Nanobody design against a Nitrospira ankyrin repeat protein

The target is an ankyrin repeat protein from an unclassified Nitrospira, or possibly one domain of it: MAGDTTGARQSVSGIANRSYLREAWQTILFVAAGHRDVQGVKDTIVSCPDQSLLRCHAYRDIPLDFLKDGNLAGAVEIAQTMGDCGGLPLLLIVVYLMDKGDLVRARETLPHIADDGIRTFILNMMDERQEKDRDRPDTSHP

The starting binder is a nanobody (VHH): DVQLQESGGGLVQAGGSLRLSCAASGSILSFWFLGWWRQAPGKEREFVARILGKDDTKLADSVKGRFTISIDSAENTLALQMNRLKPEDTAVYYCFAINGRLYWGQGTQVTVSS

In silico complex, binder last:
Amino acid sequence: MAGDTTGARQSVSGIANRSYLREAWQTILFVAAGHRDVQGVKDTIVSCPDQSLLRCHAYRDIPLDFLKDGNLAGAVEIAQTMGDCGGLPLLLIVVYLMDKGDLVRARETLPHIADDGIRTFILNMMDERQEKDRDRPDTSHP
Amino acid sequence: DVQLQESGGGLVQAGGSLRLSCAASGSILSFWFLGWWRQAPGKEREFVARILGKDDTKLADSVKGRFTISIDSAENTLALQMNRLKPEDTAVYYCFAINGRLYWGQGTQVTVSS
């Protein structure tokens, strides 16, 4: 037996290491979220060497969990740290605030959403009168 | 890119029902915020219903109790079941879906006659 540890290590590392790393990073993230540790969640996201390991869709609800516990500032900070995923959690935060009738905080949070079309869409949902005649035909994507 | 296609519109008598469907060119489950708006002749668009995530639904007050919104994973569609239709429900109905970007369908006409 040639003791070719290089081949065995590469084989194990290529398959097991990625699955193991994903489980480890997700576990760290969920433990921090469970303790409602805003900084711990942010540090985990930033420290992860490969954002695909966190599976953006698997943890996108974490900011909303903090919001439901009354921590809007923490929810927004985490959502912003999530990079490309953060745009969607930010939208979920704004819609949740609207559903609760907290239009003041919804309007304060809306500028964090970078996409102008989405911001206009949400403003139209909030403002039934559209007092400045800002209803545009191009709010839809043909 | 993603395209949304509505179907199921048509002419129906007051008190009747229609079921609208919105098909996406990709997986409907890839969207996080889906719903329906409508526009009656000479009026601004108005919100009808939306579903957020898996099952967080909300309907406009004017349609609560009459309309139901759902995702049909097997058909890969967003559905709007419209019961007890009234002439004031007459409009072009648009589906929308959000997944980092906002997408609209082309609209389907619903006409409710007395």

The site is mostly helical. It includes the target's nonpolar Leu88, Leu91, Leu92, Val95, Ile118, Phe121 and Met125, along with charged residues such as Arg60, Asp99, Glu128 and Arg129. All structures and effects on binding are computed, not measured, and may be mistaken. Numbering runs sequentially along each chain and follows no antibody scheme. Each variant is made from and compared with the best design so far, called the reference. Initially this is the starting nanobody, which has no reliable placement on the target.

Methionine in place of Trp32 in CDR1, together with tryptophan in place of Ile98 in CDR3, is expected to reduce affinity. The binder's placement stays uncertain, so contacts offer no explanation, and the effects of the two edits cannot be separated.

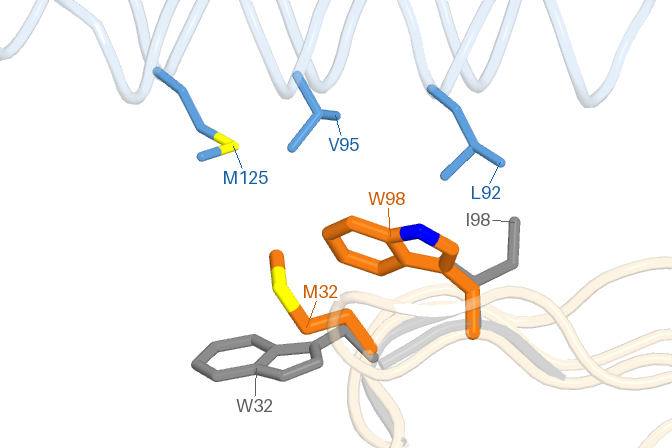
Methionine in place of Trp32 and tryptophan in place of Ile98, with the old binder laid onto the new pose, old side chains in gray, new ones in orange, and target Leu92, Val95 and Met125 in blue. Each close-up shows one of several predicted models, with close polar atoms joined by dashes; the description keeps to bonds found in a majority of the models.

Histidine in place of Phe33 in CDR1 is also expected to reduce affinity. The new ring is smaller and more polar, but neither design docks reliably enough to show what it meets.

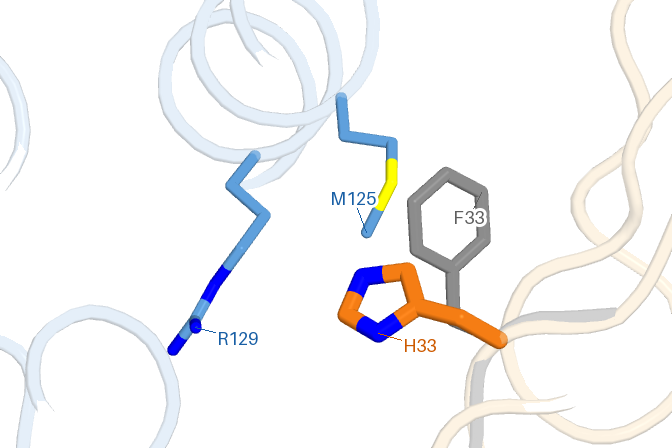
Histidine in place of Phe33, with target Met125 and Arg129 and the old binder laid onto the new pose.

With asparagine in place of Arg50 in CDR2, reduced affinity is again expected. The edit removes a positive charge, though without a settled pose the loss cannot be traced to a contact.

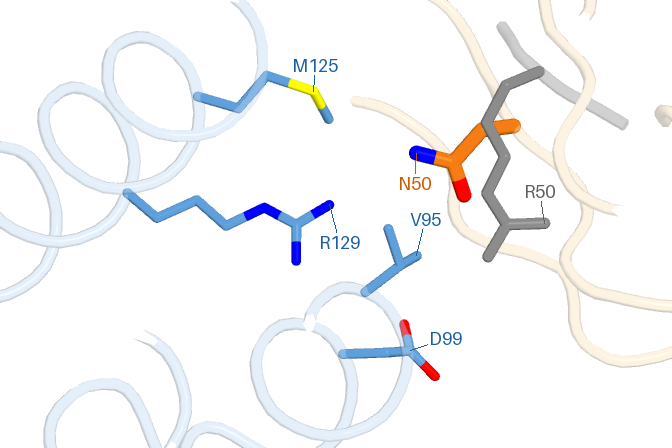
Asparagine in place of Arg50, with target Val95, Asp99, Met125 and Arg129.

Alanine in place of Gly53 in CDR2 is expected to enhance affinity greatly, and this variant becomes the reference. The binder now takes a well-defined position, in which Ala53 only grazes target Arg60. So light a contact hardly explains the gain. Alanine allows fewer backbone conformations than glycine, so it may steady the loop in a shape that suits the site.

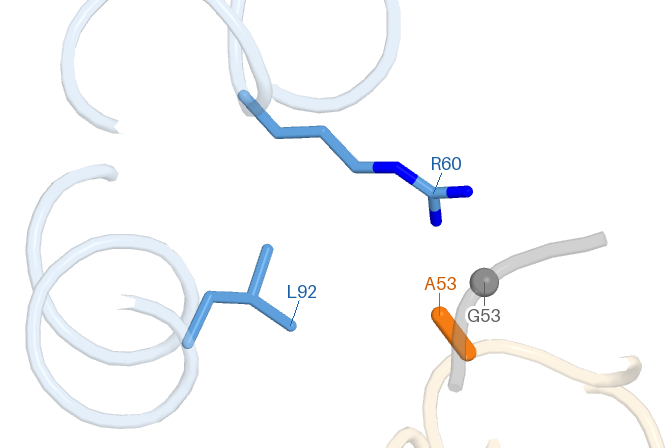
Alanine in place of Gly53, with target Arg60 and Leu92.

Valine in place of Phe96 in CDR3 is expected to enhance affinity and is carried forward. Both side chains rest against target Phe121. Elsewhere, binder Phe33 loses contact with target Leu91, and binder Phe47 with target Met125. The smaller valine may give Phe121 a better fit that outweighs these losses.

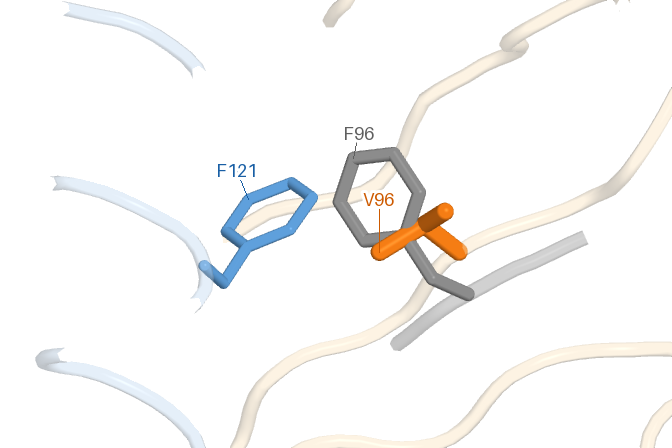
Valine in place of Phe96, with target Phe121.

Valine in place of Leu102 in CDR3 is expected to reduce affinity sharply. Leucine lies against target Phe121, whereas the variant cannot be placed with confidence. Valine is one carbon shorter and may not reach far enough in this version of the interface.

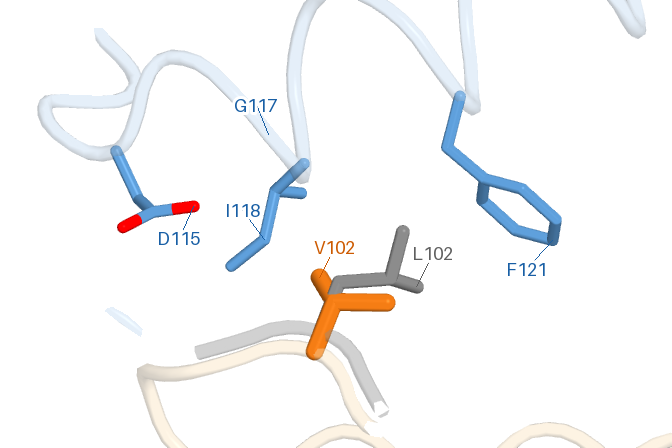
Valine in place of Leu102, laid onto the earlier design's pose, with target Asp115, Gly117, Ile118 and Phe121.

Arginine in place of Ile98 is expected to reduce affinity greatly. The isoleucine sits against target Ile118 and Phe121, and with arginine the pose becomes uncertain. A likely reason is the cost of burying a charge among nonpolar side chains.

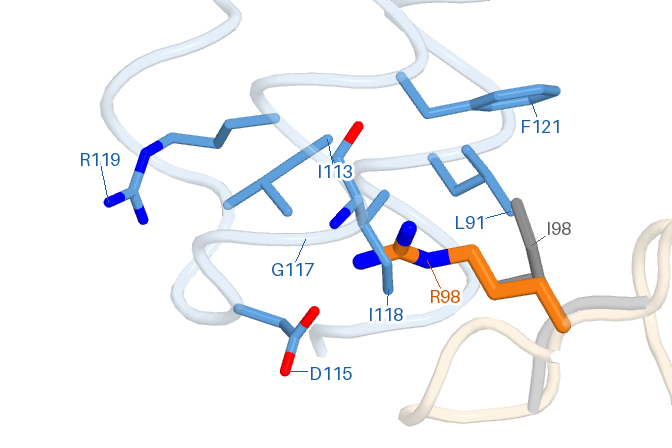
Arginine in place of Ile98, laid onto the earlier design's pose, with target residues including Leu91, Asp115, Ile118 and Phe121.

For phenylalanine in place of Leu102, the expectation is much reduced affinity. The binder docks differently, and residue 102 leaves target Phe121 for Leu88 and Leu92. The rigid ring may fit the original arrangement less well than leucine does.

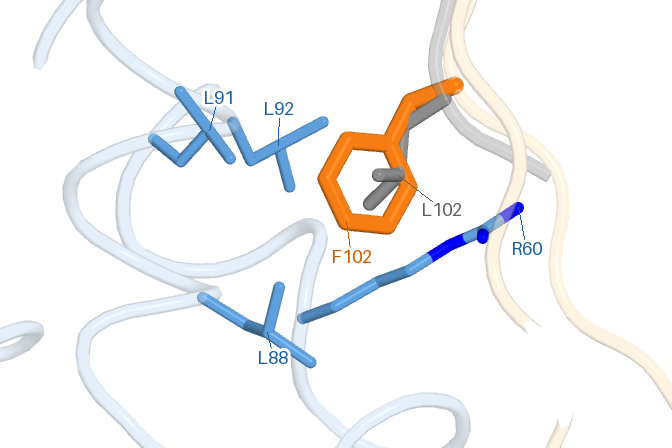
Phenylalanine in place of Leu102, with target Arg60, Leu88, Leu91 and Leu92 and the old binder laid onto the new pose.

Phenylalanine in place of Leu52 in CDR2 is expected to reduce affinity substantially. Leucine nestles against target Leu92 and Val95, while the variant has no dependable pose. Both side chains are hydrophobic, which suggests that size and shape matter at this patch.

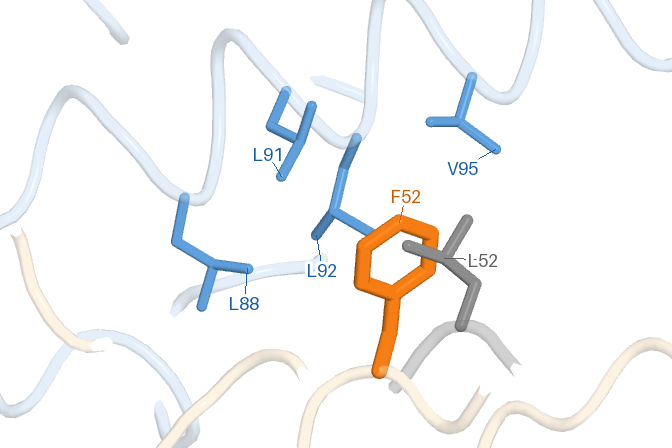
Phenylalanine in place of Leu52, with target Leu88, Leu91, Leu92 and Val95.

Isoleucine in place of Phe33 is expected to reduce affinity by a wide margin. In the reference the ring contacts target Phe121, and after the edit the binder has no clear placement. Isoleucine branches right beside the backbone and may fill this space poorly.

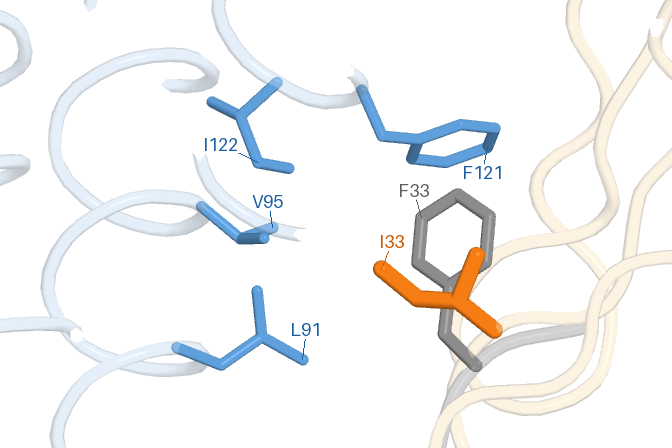
Isoleucine in place of Phe33, with target Leu91, Val95, Phe121 and Ile122.

Asparagine in place of Lys54 in CDR2 is expected to enhance affinity, giving a new reference. The lysine has no consistent partner, while asparagine brushes target Arg60, Asp61, Leu64 and Leu92, and the neighboring binder Ala53 now rests on target Leu88. Removing a long, positive side chain near Arg60 may let the loop settle closer.

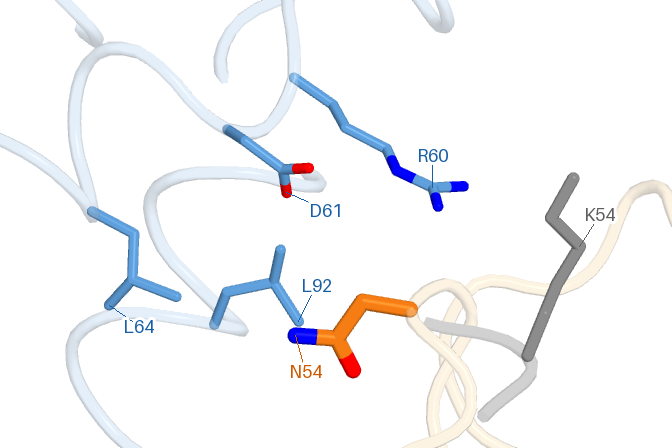
Asparagine in place of Lys54, with target Arg60, Asp61, Leu64 and Leu92 and the old binder laid onto the new pose.

Valine in place of Leu102, now made on the reference carrying Asn54, is again expected to reduce affinity greatly. Leucine contacts target Gly117 and Phe121, but valine only skims target Leu92 in a shifted pose. Binder Glu46 loses its salt bridge to target Lys132, and binder Ala53 its backbone hydrogen bond to target Arg60. A small edit thus appears to disturb distant parts of the interface.

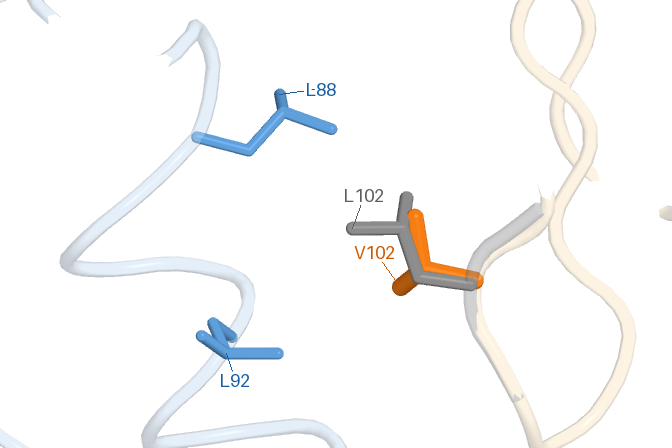
Valine in place of Leu102, with target Leu88 and Leu92 and the old binder laid onto the new pose.

Isoleucine in place of Leu34 in CDR1 is expected to leave affinity about the same, and it is not kept. Neither side chain makes a lasting contact with the target, which fits the neutral result.

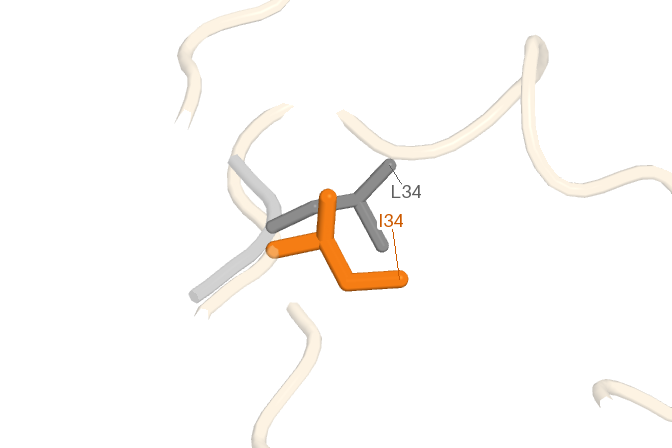
Isoleucine in place of Leu34, with no target residue close enough to be drawn.

Tyrosine in place of Leu102 is expected to reduce affinity. It keeps leucine's contacts with target Gly117 and Phe121 and adds Ile118, but the salt bridge from binder Glu46 to target Lys132 is lost. Making room for the ring may cost more elsewhere than it gains locally.

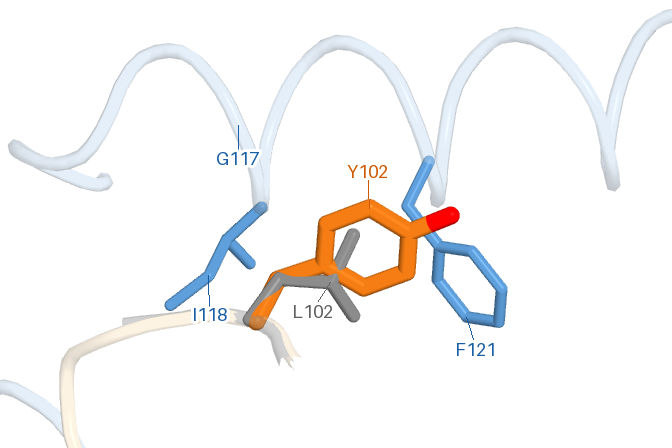
Tyrosine in place of Leu102, with target Gly117, Ile118 and Phe121.

Leucine in place of Phe33, combined with valine in place of Leu102, is expected to enhance affinity, and both edits enter the reference. Phe33 lies against target Leu91 and Phe121, whereas Leu33 makes only glancing contact with Leu91. Residue 102 keeps target Phe121 and trades Gly117 for Ile118, which binder Trp32 now reaches too. Val102 alone fares very poorly on the same reference, so its effect depends on residue 33. Perhaps removing that ring lets the surrounding side chains close in on the target. Leu33 is not tried alone, so whether valine adds anything is unknown.

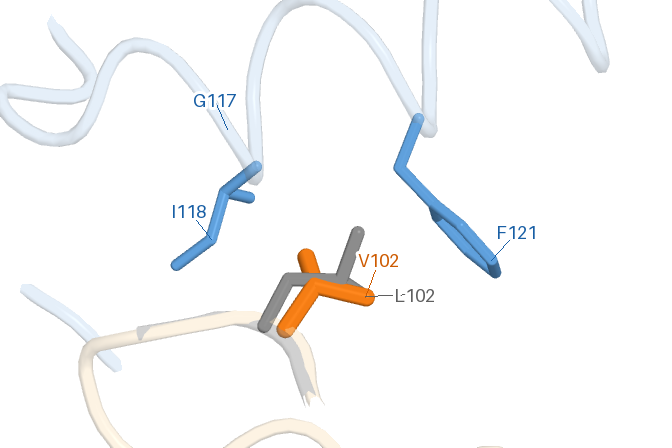
Valine in place of Leu102, with target Gly117, Ile118 and Phe121.

With serine in place of Lys58 in CDR2, little change in affinity is expected, and lysine stays. Lysine lies against target Asp99 but is also near the positive Arg129, while serine has no regular contact. Losing a useful contact and relieving a repulsion may roughly cancel.

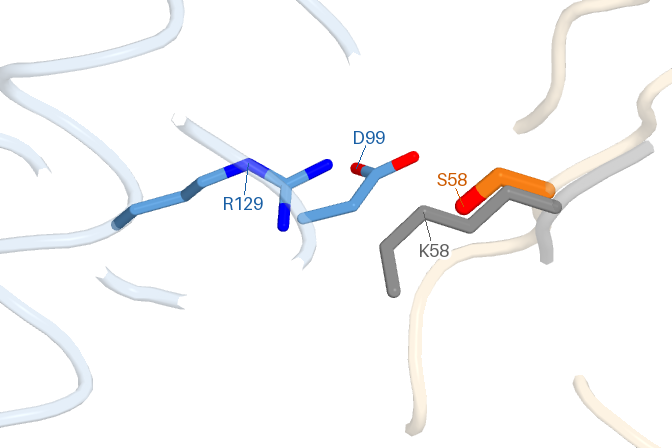
Serine in place of Lys58, with target Asp99 and Arg129.

Glutamate in place of Arg50 is expected to reduce affinity severely. Arginine forms a salt bridge with target Asp99, whereas glutamate only brushes target Val95 and Met125. Binder Leu33 gains contact with target Phe121 and binder Val102 with target Gly117, and binder Asp56 is no longer close to the like-charged Asp99. These changes apparently cannot make up for reversing the charge and losing the bridge.

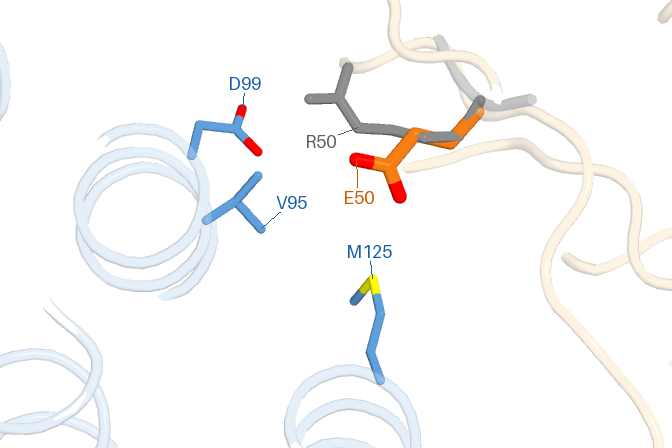
Glutamate in place of Arg50, with target Val95, Asp99 and Met125.

Tyrosine in place of Val96 is expected to reduce affinity greatly. It still contacts target Phe121, and binder Leu33 gains packing against target Leu91, but binder Trp32 loses target Ile118. Since valine also outperforms phenylalanine here, an aromatic ring at 96 may be too bulky for the best fit.

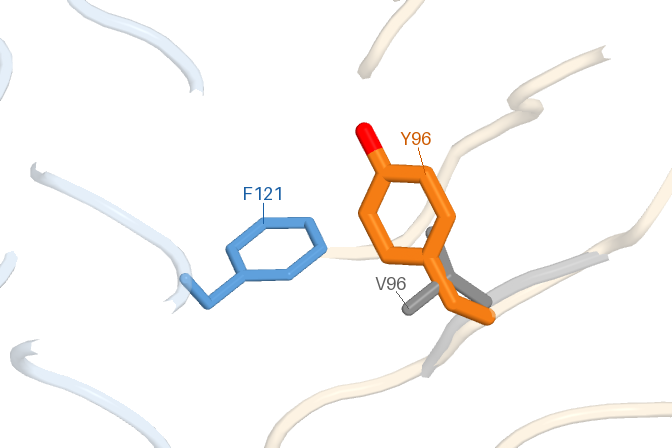
Tyrosine in place of Val96, with target Phe121.

The best design overall carries leucine in place of Phe33, alanine in place of Gly53, asparagine in place of Lys54, valine in place of Phe96 and valine in place of Leu102. Together these edits are expected to enhance affinity greatly over the start, and the interface is predicted with confidence.

Its sequence is: DVQLQESGGGLVQAGGSLRLSCAASGSILSFWLLGWWRQAPGKEREFVARILANDDTKLADSVKGRFTISIDSAENTLALQMNRLKPEDTAVYYCVAINGRVYWGQGTQVTVSS

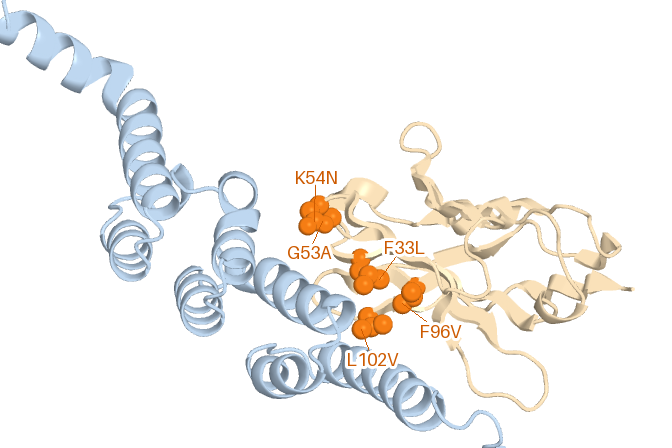
The whole final complex, with the target in pale blue, the binder in pale orange and the side chains that differ from the start as orange spheres.

The predictions favor a binder that surrounds target Phe121 and Ile118 with closely fitted nonpolar side chains. Binder Val96, Ile98 and Val102 all meet Phe121, as do the framework residues Trp37 and Trp104, which no variant changes. Ile98 and Val102 also cover Ile118, and binder Trp32 spans from there to target Gly87, Leu88 and Leu91. Position 96 does best with a compact side chain, and positions 33 and 102 should be chosen together, since valine at 102 is favored with leucine at 33 but not with phenylalanine.

In CDR2, the predictions favor leucine at 52 against target Leu92 and Val95, alanine over glycine at 53 beside target Leu88, neutral asparagine over lysine at 54, and arginine at 50 to pair with target Asp99. Positions 34 and 58 tolerate the edits tried. They disfavor aromatic rings at 52, 96 and 102, arginine at 98, histidine or isoleucine at 33, and removing or reversing the positive charge at 50.